# Antibody variants against a Fusarium protein

The target was a protein, or possibly one domain of it, from the Fusarium sambucinum species complex, listed as "Chromosome 4, complete genome".

Target sequence: MYTAPGILTLTGSNRMTLTFIIDDVHFTLTGNINPAMPPFKANQVILTYNNVHELSSTVSFEGQIGPNNFKLNLENGVTAEGYLDFPISPASRISGSGTWSQN

Starting antibody Fv, with heavy (HC) and light (LC) chains each numbered sequentially: VH: QVQLVQSGAEVKKPGSSVKVSCKASGYTFTDSTMNWVRQAPGQGLEYLGIIQLWNDRTNYNEKFKGRVTITADKSTSTAYMELSSLRSEDTAVYYCARLRRGGKIGGDDFGVWGQGTMVTVSS VL: DVVMTQSPLSLPVTLGQPASISCRSSQSFLSPISIMNIYWFQQRPGQSPRRLIYQASKLDSGVPDRFSGSGSGTDFTLKISRVEAEDVGVYYCMQSVKRPLTFGQGTKLEIK

Structure prediction before any mutation:
């Protein structure tokens, strides 16, 4: 089991982007969340995964955002969690899907 | 115990090609990347490119304009770097390197470099 | 390309004294993820480079704690608290925030 550091941004009301670095390769999950939320950022995100092959294709996820932190559980067992740059109240349970890309 | 062992020194003529090998041991080859870096005599380090060993995707420094090709043989845990249309300024020591791995829970994060392969281009 | 500029390029030091090497980038790296792509390498005479510092400030396994790294934005520093004879070599900073990966010019550390 491995960890990787990263960041999370939500832009507009529902566009989520997570970016992680593993061996100098940028892994980006881009997707949408439901329900919509105010924009937010987390600059201290930790991805937990077992194999880099888990960071590919389209995946669904669910999680909780706020008040001070977040956690996302991807359908394949990958998790992302961290502290929000600024608190969000009220906390919201969210779901969504996204697609991995590598740069 | 983690090692990268490269092929031996080569002397080449201008316009030819060279292919350097890099055999990895002591870790799971396909969970990582492999980088290639060169160093001309008395000079600093220059990045050539990377291969992602889980999917064979590559990225190259545009300075080399398609002269560099990085490949791997997963069955032998060996990466290769081929440089074509050699010029005298390509005379350098060529290194393979793991520059960074993501942290293993309860494990280590390590980088390792091969011993280097001297490529001399002369007429 | 991101240019990494090291200072000084030549660093004669008396045994047991501290040493400090500066690395300045042509572009700012203020975010936590950018800092995670800042490295320091040591190359002893006749040897391959060896990773010393990753994530700007974290020591690699087996690196003596007399080495330390710091910095953010455009300015990064490698320090050796007490220089030993085995520290002779060339030191390089590297960024992998933006492609292509680029190294500083190197700082040659010598014992006076």

All structures here were predicted, and every binding outcome was computed from their interfaces rather than measured.

## Trial 1: HC Gln52 and LC Arg99 to tyrosine

Tyrosine went in place of both HC Gln52, which lay against target Val25 and hydrogen-bonded to target Gln102, and LC Arg99, which grazed target Asp24 and Asn103. Predicted affinity fell sharply from the start. No reliable pose emerged; a ring may be too bulky for the glutamine's site, though either swap could be responsible.

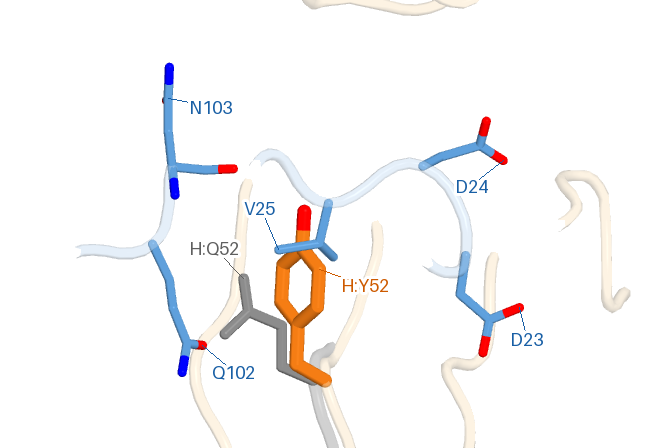
Tyrosine (orange) in place of HC Gln52 (gray), with target residues including Val25 and Gln102 (blue). Throughout, dashed lines are the polar contacts of just the one model drawn; some don't hold up in repeat predictions, and the text doesn't count them.

## Trial 2: HC Gly103 to alanine, LC Ser96 to aspartate

Alanine went in place of HC Gly103, whose backbone hydrogen-bonded to target Thr3, and aspartate in place of LC Ser96, which hydrogen-bonded to target Asp24. The pair scored far below the start and could not be placed confidently. Aspartate may repel Asp24, and alanine may distort the backbone pairing.

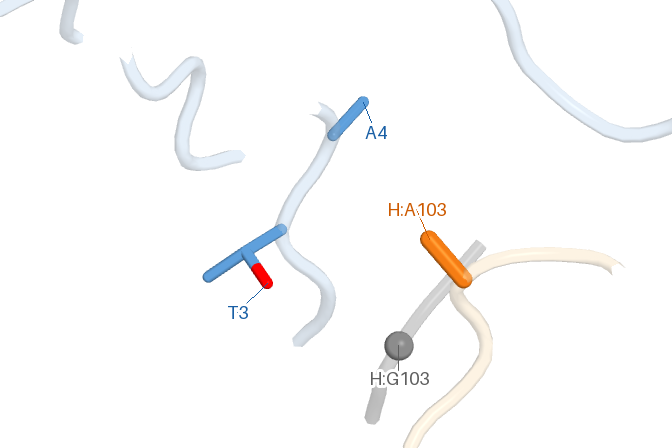
Alanine in place of HC Gly103, with target Thr3 and Ala4.

## Trial 3: HC Leu99 and HC Ile105 to tyrosine

This trial put tyrosine in place of HC Leu99, which brushed target Asp24, and HC Ile105, which packed against target Met1 and Thr3 and paired backbones with Met1. The modelled interaction got much weaker. Crowding is plausible, but there was no dependable pose to check.

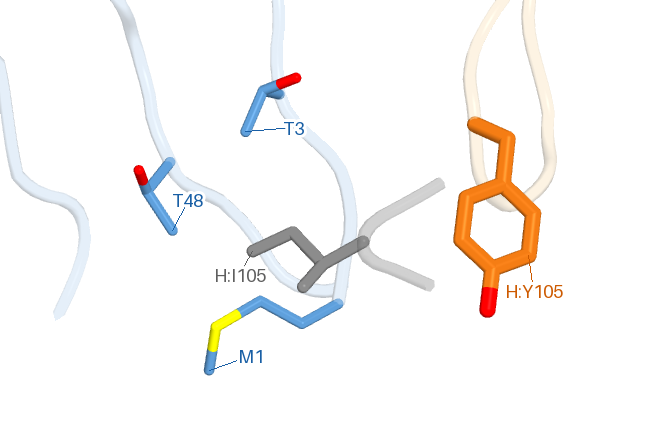
Tyrosine in place of HC Ile105, with target Met1, Thr3 and Thr48.

## Trial 4: LC Ile33 to leucine, LC Ser96 to arginine

Leucine went in place of LC Ile33, which rested on target Ile7 and Ile21, and arginine in place of LC Ser96, a partner of target Asp24. Predicted affinity fell, and the pose was uncertain. Both Ser96 replacements were larger and charged, so that site may need something small and neutral, though neither was tested alone.

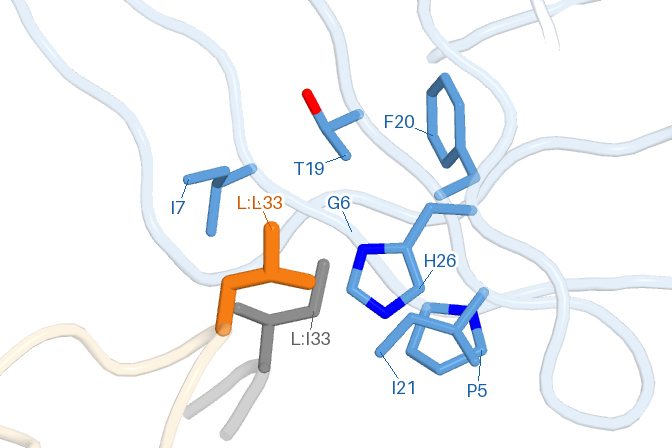
Leucine in place of LC Ile33, with target Ile7, Ile21 and their neighbours.

## Trial 5: HC Asn55 to glutamine

Glutamine in place of HC Asn55 lengthened a side chain that only just reached target Gln102. The variant scored below the start and gave no trustworthy pose. The slight original contact does not explain why.

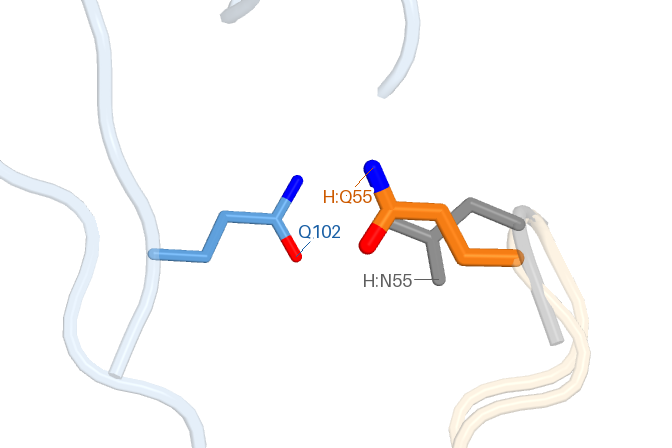
Glutamine in place of HC Asn55, with target Gln102.

## Trial 6: HC Arg100 to glycine, LC Leu101 to tyrosine

Glycine went in place of HC Arg100, which skimmed target Asp23 and Asp24, and tyrosine in place of LC Leu101, which had no consistent contact. The modelled interaction got stronger, making this the running best.

The glycine backbone hydrogen-bonded to target Asp24, while the new tyrosine packed against that residue and bonded to its backbone. LC Tyr39 gained packing there too. Together, the swaps probably enclosed Asp24 more snugly.

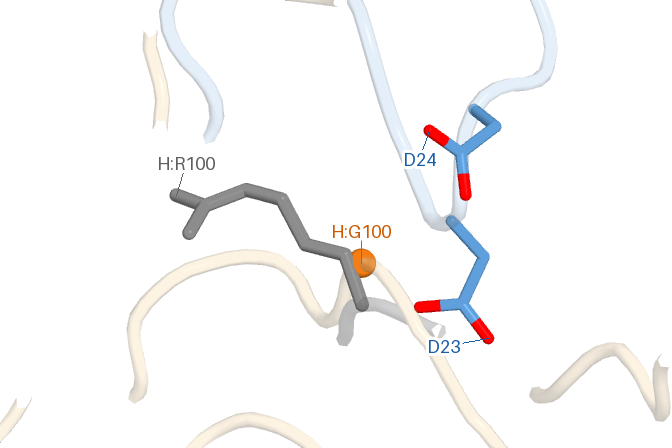
Glycine in place of HC Arg100, with target Asp23 and Asp24.

## Trial 7: LC Tyr39 to leucine

The only swap was leucine in place of LC Tyr39, which packed against and hydrogen-bonded to target Asp24. Predicted affinity fell far below the running best, with no reliable pose. Leucine lacks both ring and hydroxyl, so it probably left the carboxylate short of a partner.

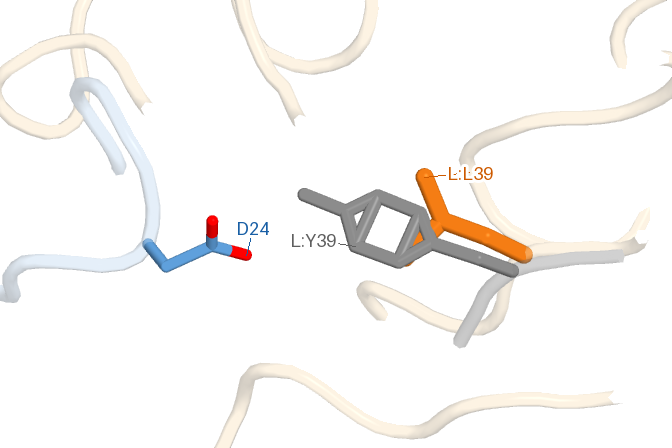
Leucine in place of LC Tyr39, with target Asp24.

## Trial 8: HC Asp31 to leucine

Leucine went in place of HC Asp31, which lightly touched target Tyr2, Asn51 and Val52. Predicted affinity rose, and the swap joined the running best. Leucine packed against target Asn51, although LC Arg99 lost a hydrogen bond to the backbone of target Asn103. This partly nonpolar patch may suit a hydrocarbon better than a charge.

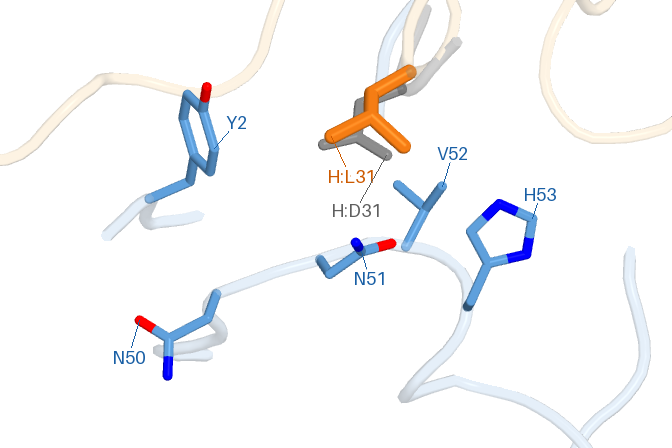
Leucine in place of HC Asp31, with target Tyr2, Asn51 and Val52.

## Trial 9: HC Arg101 to glycine, LC Tyr101 to leucine

Glycine went in place of HC Arg101, which grazed target Asp23, and leucine returned in place of LC Tyr101, which held target Asp24. The result scored below the running best. Glycine made backbone hydrogen bonds to both aspartates, and others formed elsewhere, but leucine made no lasting contact. Losing the tyrosine may have outweighed those gains.

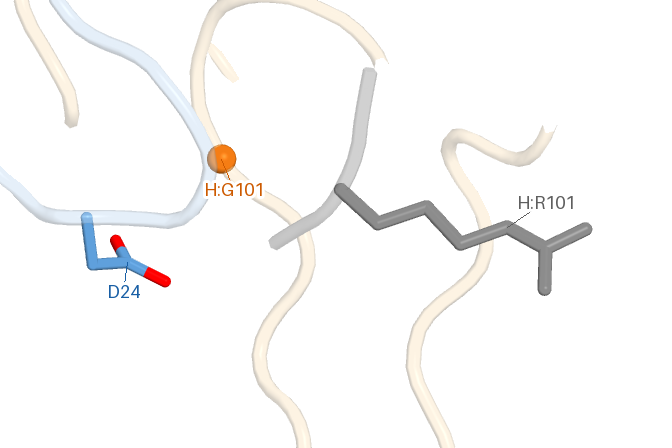
Glycine in place of HC Arg101, with target Asp24.

## Trial 10: HC Ile105 to leucine, LC Asn37 to valine

Leucine went in place of HC Ile105, which contacted target Met1 and Thr3, and valine in place of LC Asn37, which touched target Ile21 and hydrogen-bonded to target His26. Predicted affinity held about level, and neither swap was kept. Leucine reproduced isoleucine's contacts, while valine kept only the packing, suggesting that the His26 bond contributed little.

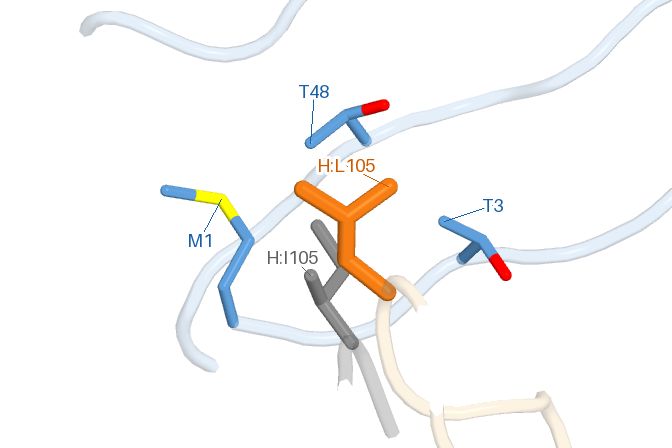
Leucine in place of HC Ile105, with target Met1, Thr3 and Thr48.

## Trial 11: HC Ser32 to asparagine, LC Val97 to isoleucine

This trial put asparagine in place of HC Ser32, which brushed target Asp23, and isoleucine in place of LC Val97, which had no regular target partner. The modelled interaction got weaker. Contacts were essentially unchanged and offer no explanation.

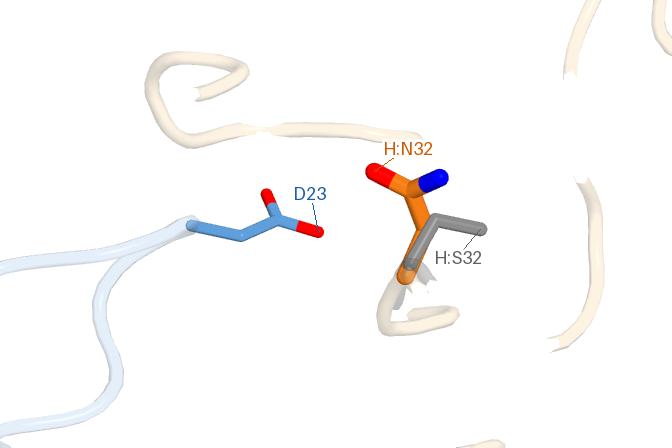
Asparagine in place of HC Ser32, with target Asp23.

## Trial 12: HC Leu99 to phenylalanine, HC Gly102 to asparagine

Phenylalanine went in place of HC Leu99, which skimmed target Asp24, and asparagine in place of HC Gly102, which grazed target Thr3, Asp23 and Tyr49. The variant scored above the running best and replaced it.

Both newcomers made only faint contact, phenylalanine with target Asp24 and asparagine with target Tyr2. HC Leu31 shifted from target Asn51 to Tyr2, and HC Trp54 stopped packing against target Gln102. The loops may have settled differently, but the contacts give no clear cause.

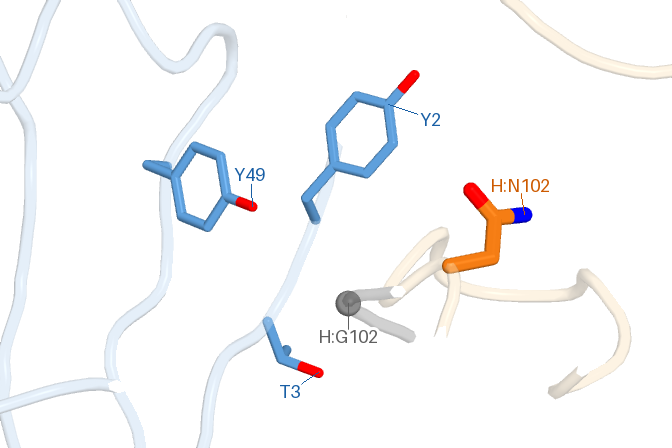
Asparagine in place of HC Gly102, with target Tyr2, Thr3 and Tyr49.

## Trial 13: HC Trp54 to glutamate, HC Lys104 to alanine

Glutamate went in place of HC Trp54, which covered target Val25, Phe27 and Val52 and hydrogen-bonded to target Gln102. Alanine went in place of HC Lys104, which lay against target Tyr2. The pair was expected to hurt greatly. Although the pose was unresolved, both swaps removed nonpolar surface, and glutamate probably suited the hydrophobic patch poorly.

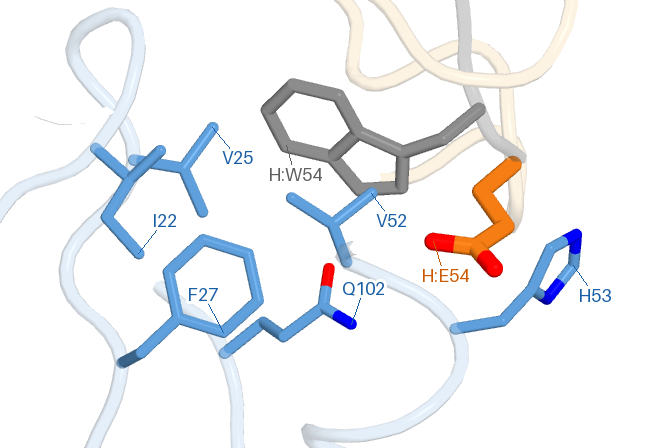
Glutamate in place of HC Trp54, with target Val25, Phe27, Val52 and Gln102.

## Trial 14: HC Leu31 to aspartate, LC Tyr101 to lysine

Aspartate returned in place of HC Leu31, which rested on target Tyr2, and lysine went in place of LC Tyr101, which rested on target Asp24. Predicted affinity fell steeply.

Aspartate packed against and hydrogen-bonded to Tyr2, and lysine formed a salt bridge with Asp24. However, HC Trp54 lost its bond to target Gln102, and HC Gly100 lost its bond to Asp24. The new polar contacts may not have repaid those losses and the cost of stripping water from charged groups.

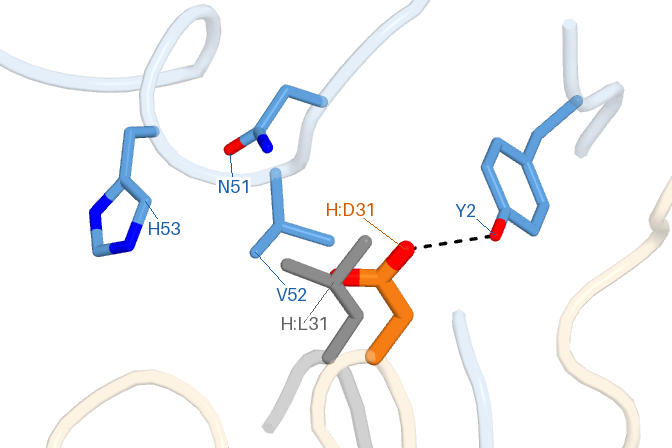
Aspartate in place of HC Leu31, with target Tyr2, Asn51 and Val52.

## Trial 15: HC Arg98 to glycine, LC Tyr101 to histidine

Glycine went in place of HC Arg98, which formed a salt bridge with target Asp23, and histidine in place of LC Tyr101, which packed against target Asp24. The variant scored far below the running best and lacked a credible pose. It may have loosened the hold on both aspartates at once.

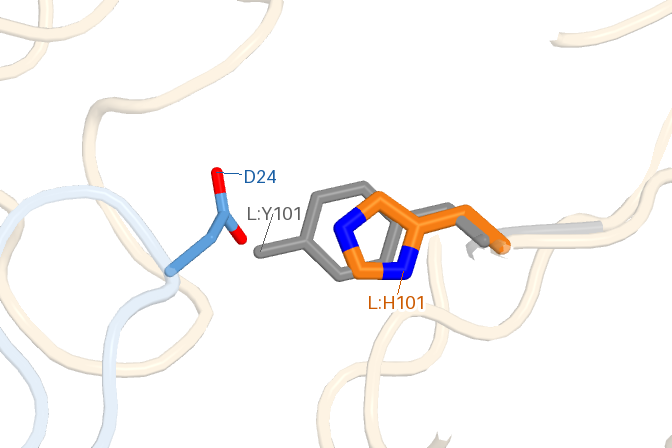
Histidine in place of LC Tyr101, with target Asp24.

## Trial 16: HC Arg98 to glutamate, HC Arg101 to leucine

This trial put glutamate in place of HC Arg98, the salt-bridge partner of target Asp23, and leucine in place of HC Arg101, which brushed target Pro5 and Asp23. The modelled interaction became far weaker, and its geometry was uncertain. Reversing the charge likely turned attraction to Asp23 into repulsion, though the leucine may have contributed.

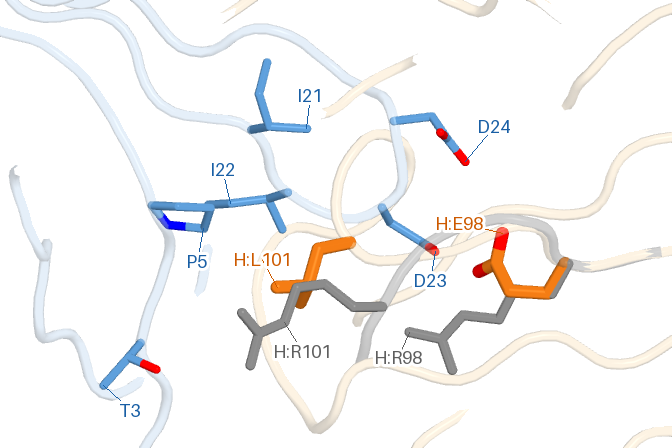
Glutamate in place of HC Arg98 and leucine in place of HC Arg101, with target Pro5, Asp23 and Asp24.

## Trial 17: HC Trp54 to glutamine, LC Pro32 to asparagine

Glutamine went in place of HC Trp54, which covered target Val25, Phe27 and Val52, and asparagine in place of LC Pro32, which touched target Ile7 and Asn43. Predicted affinity fell a long way.

Of those partners, glutamine kept only Val52 and asparagine only Ile7. HC Gly103 also lost its backbone pairing with target Thr3. Both Trp54 replacements suggest that the patch needs a broad nonpolar face, although each came with a second swap.

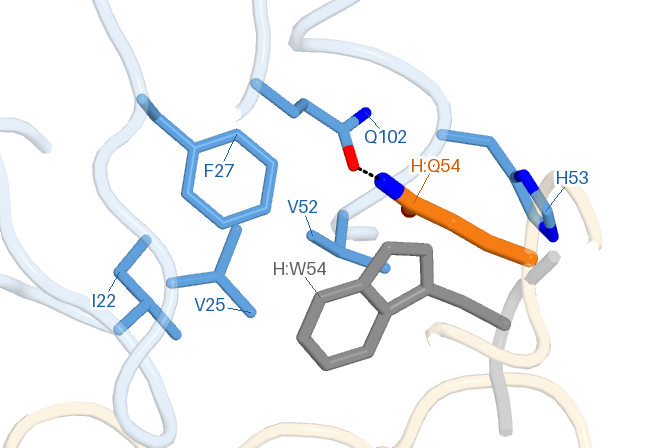
Glutamine in place of HC Trp54, with target Val25, Phe27, Val52 and Gln102.

## Trial 18: LC Asn37 to valine

Valine alone went in place of LC Asn37, which touched target Ile21 and hydrogen-bonded to target His26 and the Asp24 backbone. It scored about level with the running best and was not kept. Valine retained the Ile21 contact, and LC Met36 gained packing against target Gly6, perhaps offsetting the lost bonds.

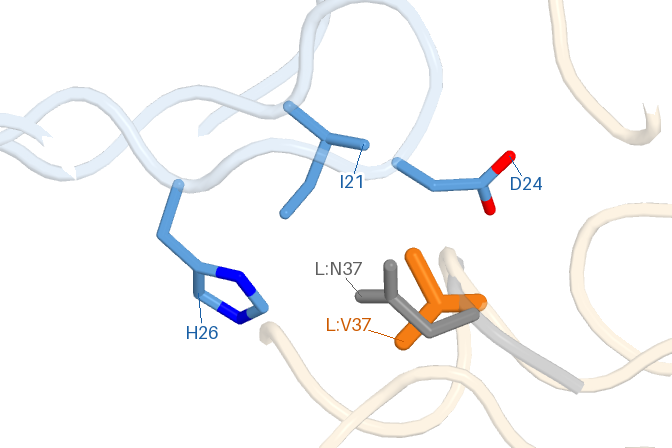
Valine in place of LC Asn37, with target Ile21, Asp24 and His26.

## The final design and what the target wants

The overall best came from trial 12 and scored far above the start, with a confidently predicted interface. It carried HC Leu31, Phe99, Gly100 and Asn102, along with LC Tyr101.

Final sequences: VH: QVQLVQSGAEVKKPGSSVKVSCKASGYTFTLSTMNWVRQAPGQGLEYLGIIQLWNDRTNYNEKFKGRVTITADKSTSTAYMELSSLRSEDTAVYYCARFGRNGKIGGDDFGVWGQGTMVTVSS VL: DVVMTQSPLSLPVTLGQPASISCRSSQSFLSPISIMNIYWFQQRPGQSPRRLIYQASKLDSGVPDRFSGSGSGTDFTLKISRVEAEDVGVYYCMQSVKRPYTFGQGTKLEIK

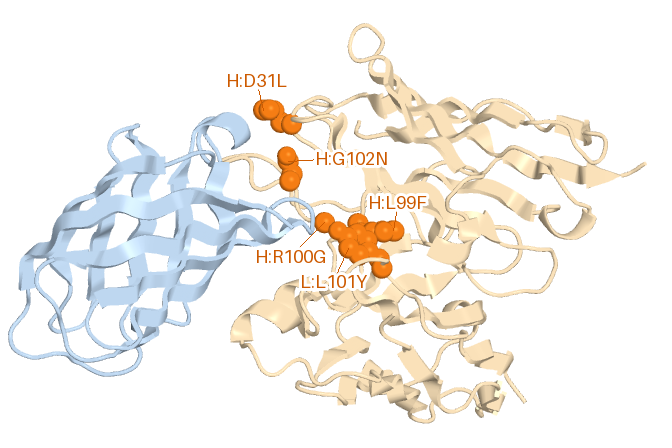
The whole final complex, with the target pale blue, the binder pale orange and side chains that differ from the start as orange spheres.

The predictions favor a binder that surrounds the target's Asp23–Asp24 loop. Target Asp23 took a positive charge from HC Arg98 and hydrogen bonds from HC Thr33. Target Asp24 was met by neutral groups: the hydroxyl-bearing LC Tyr39 and Ser96, the backbone of HC Gly100 and the ring of LC Tyr101.

Around that centre, they favor a large aromatic at HC 54 over target Val25, Phe27 and Val52, glutamine at HC 52 beside target Gln102, and leucine over aspartate at HC 31. HC Gly103 through Ile105 held the target's N-terminus by backbone pairing and packing, while nonpolar LC Pro32, Ile33 and Met36 covered target Pro5, Ile7 and Ile21. Leucine at HC 105 and valine at LC 37 were tolerated.

The predictions argue against leucine at LC 39 and glutamine at HC 55, each tested alone. Paired swaps also warn, less certainly, against charges at LC 96 or 101, tyrosine at HC 52 or 105, and giving up HC Trp54 or Arg98.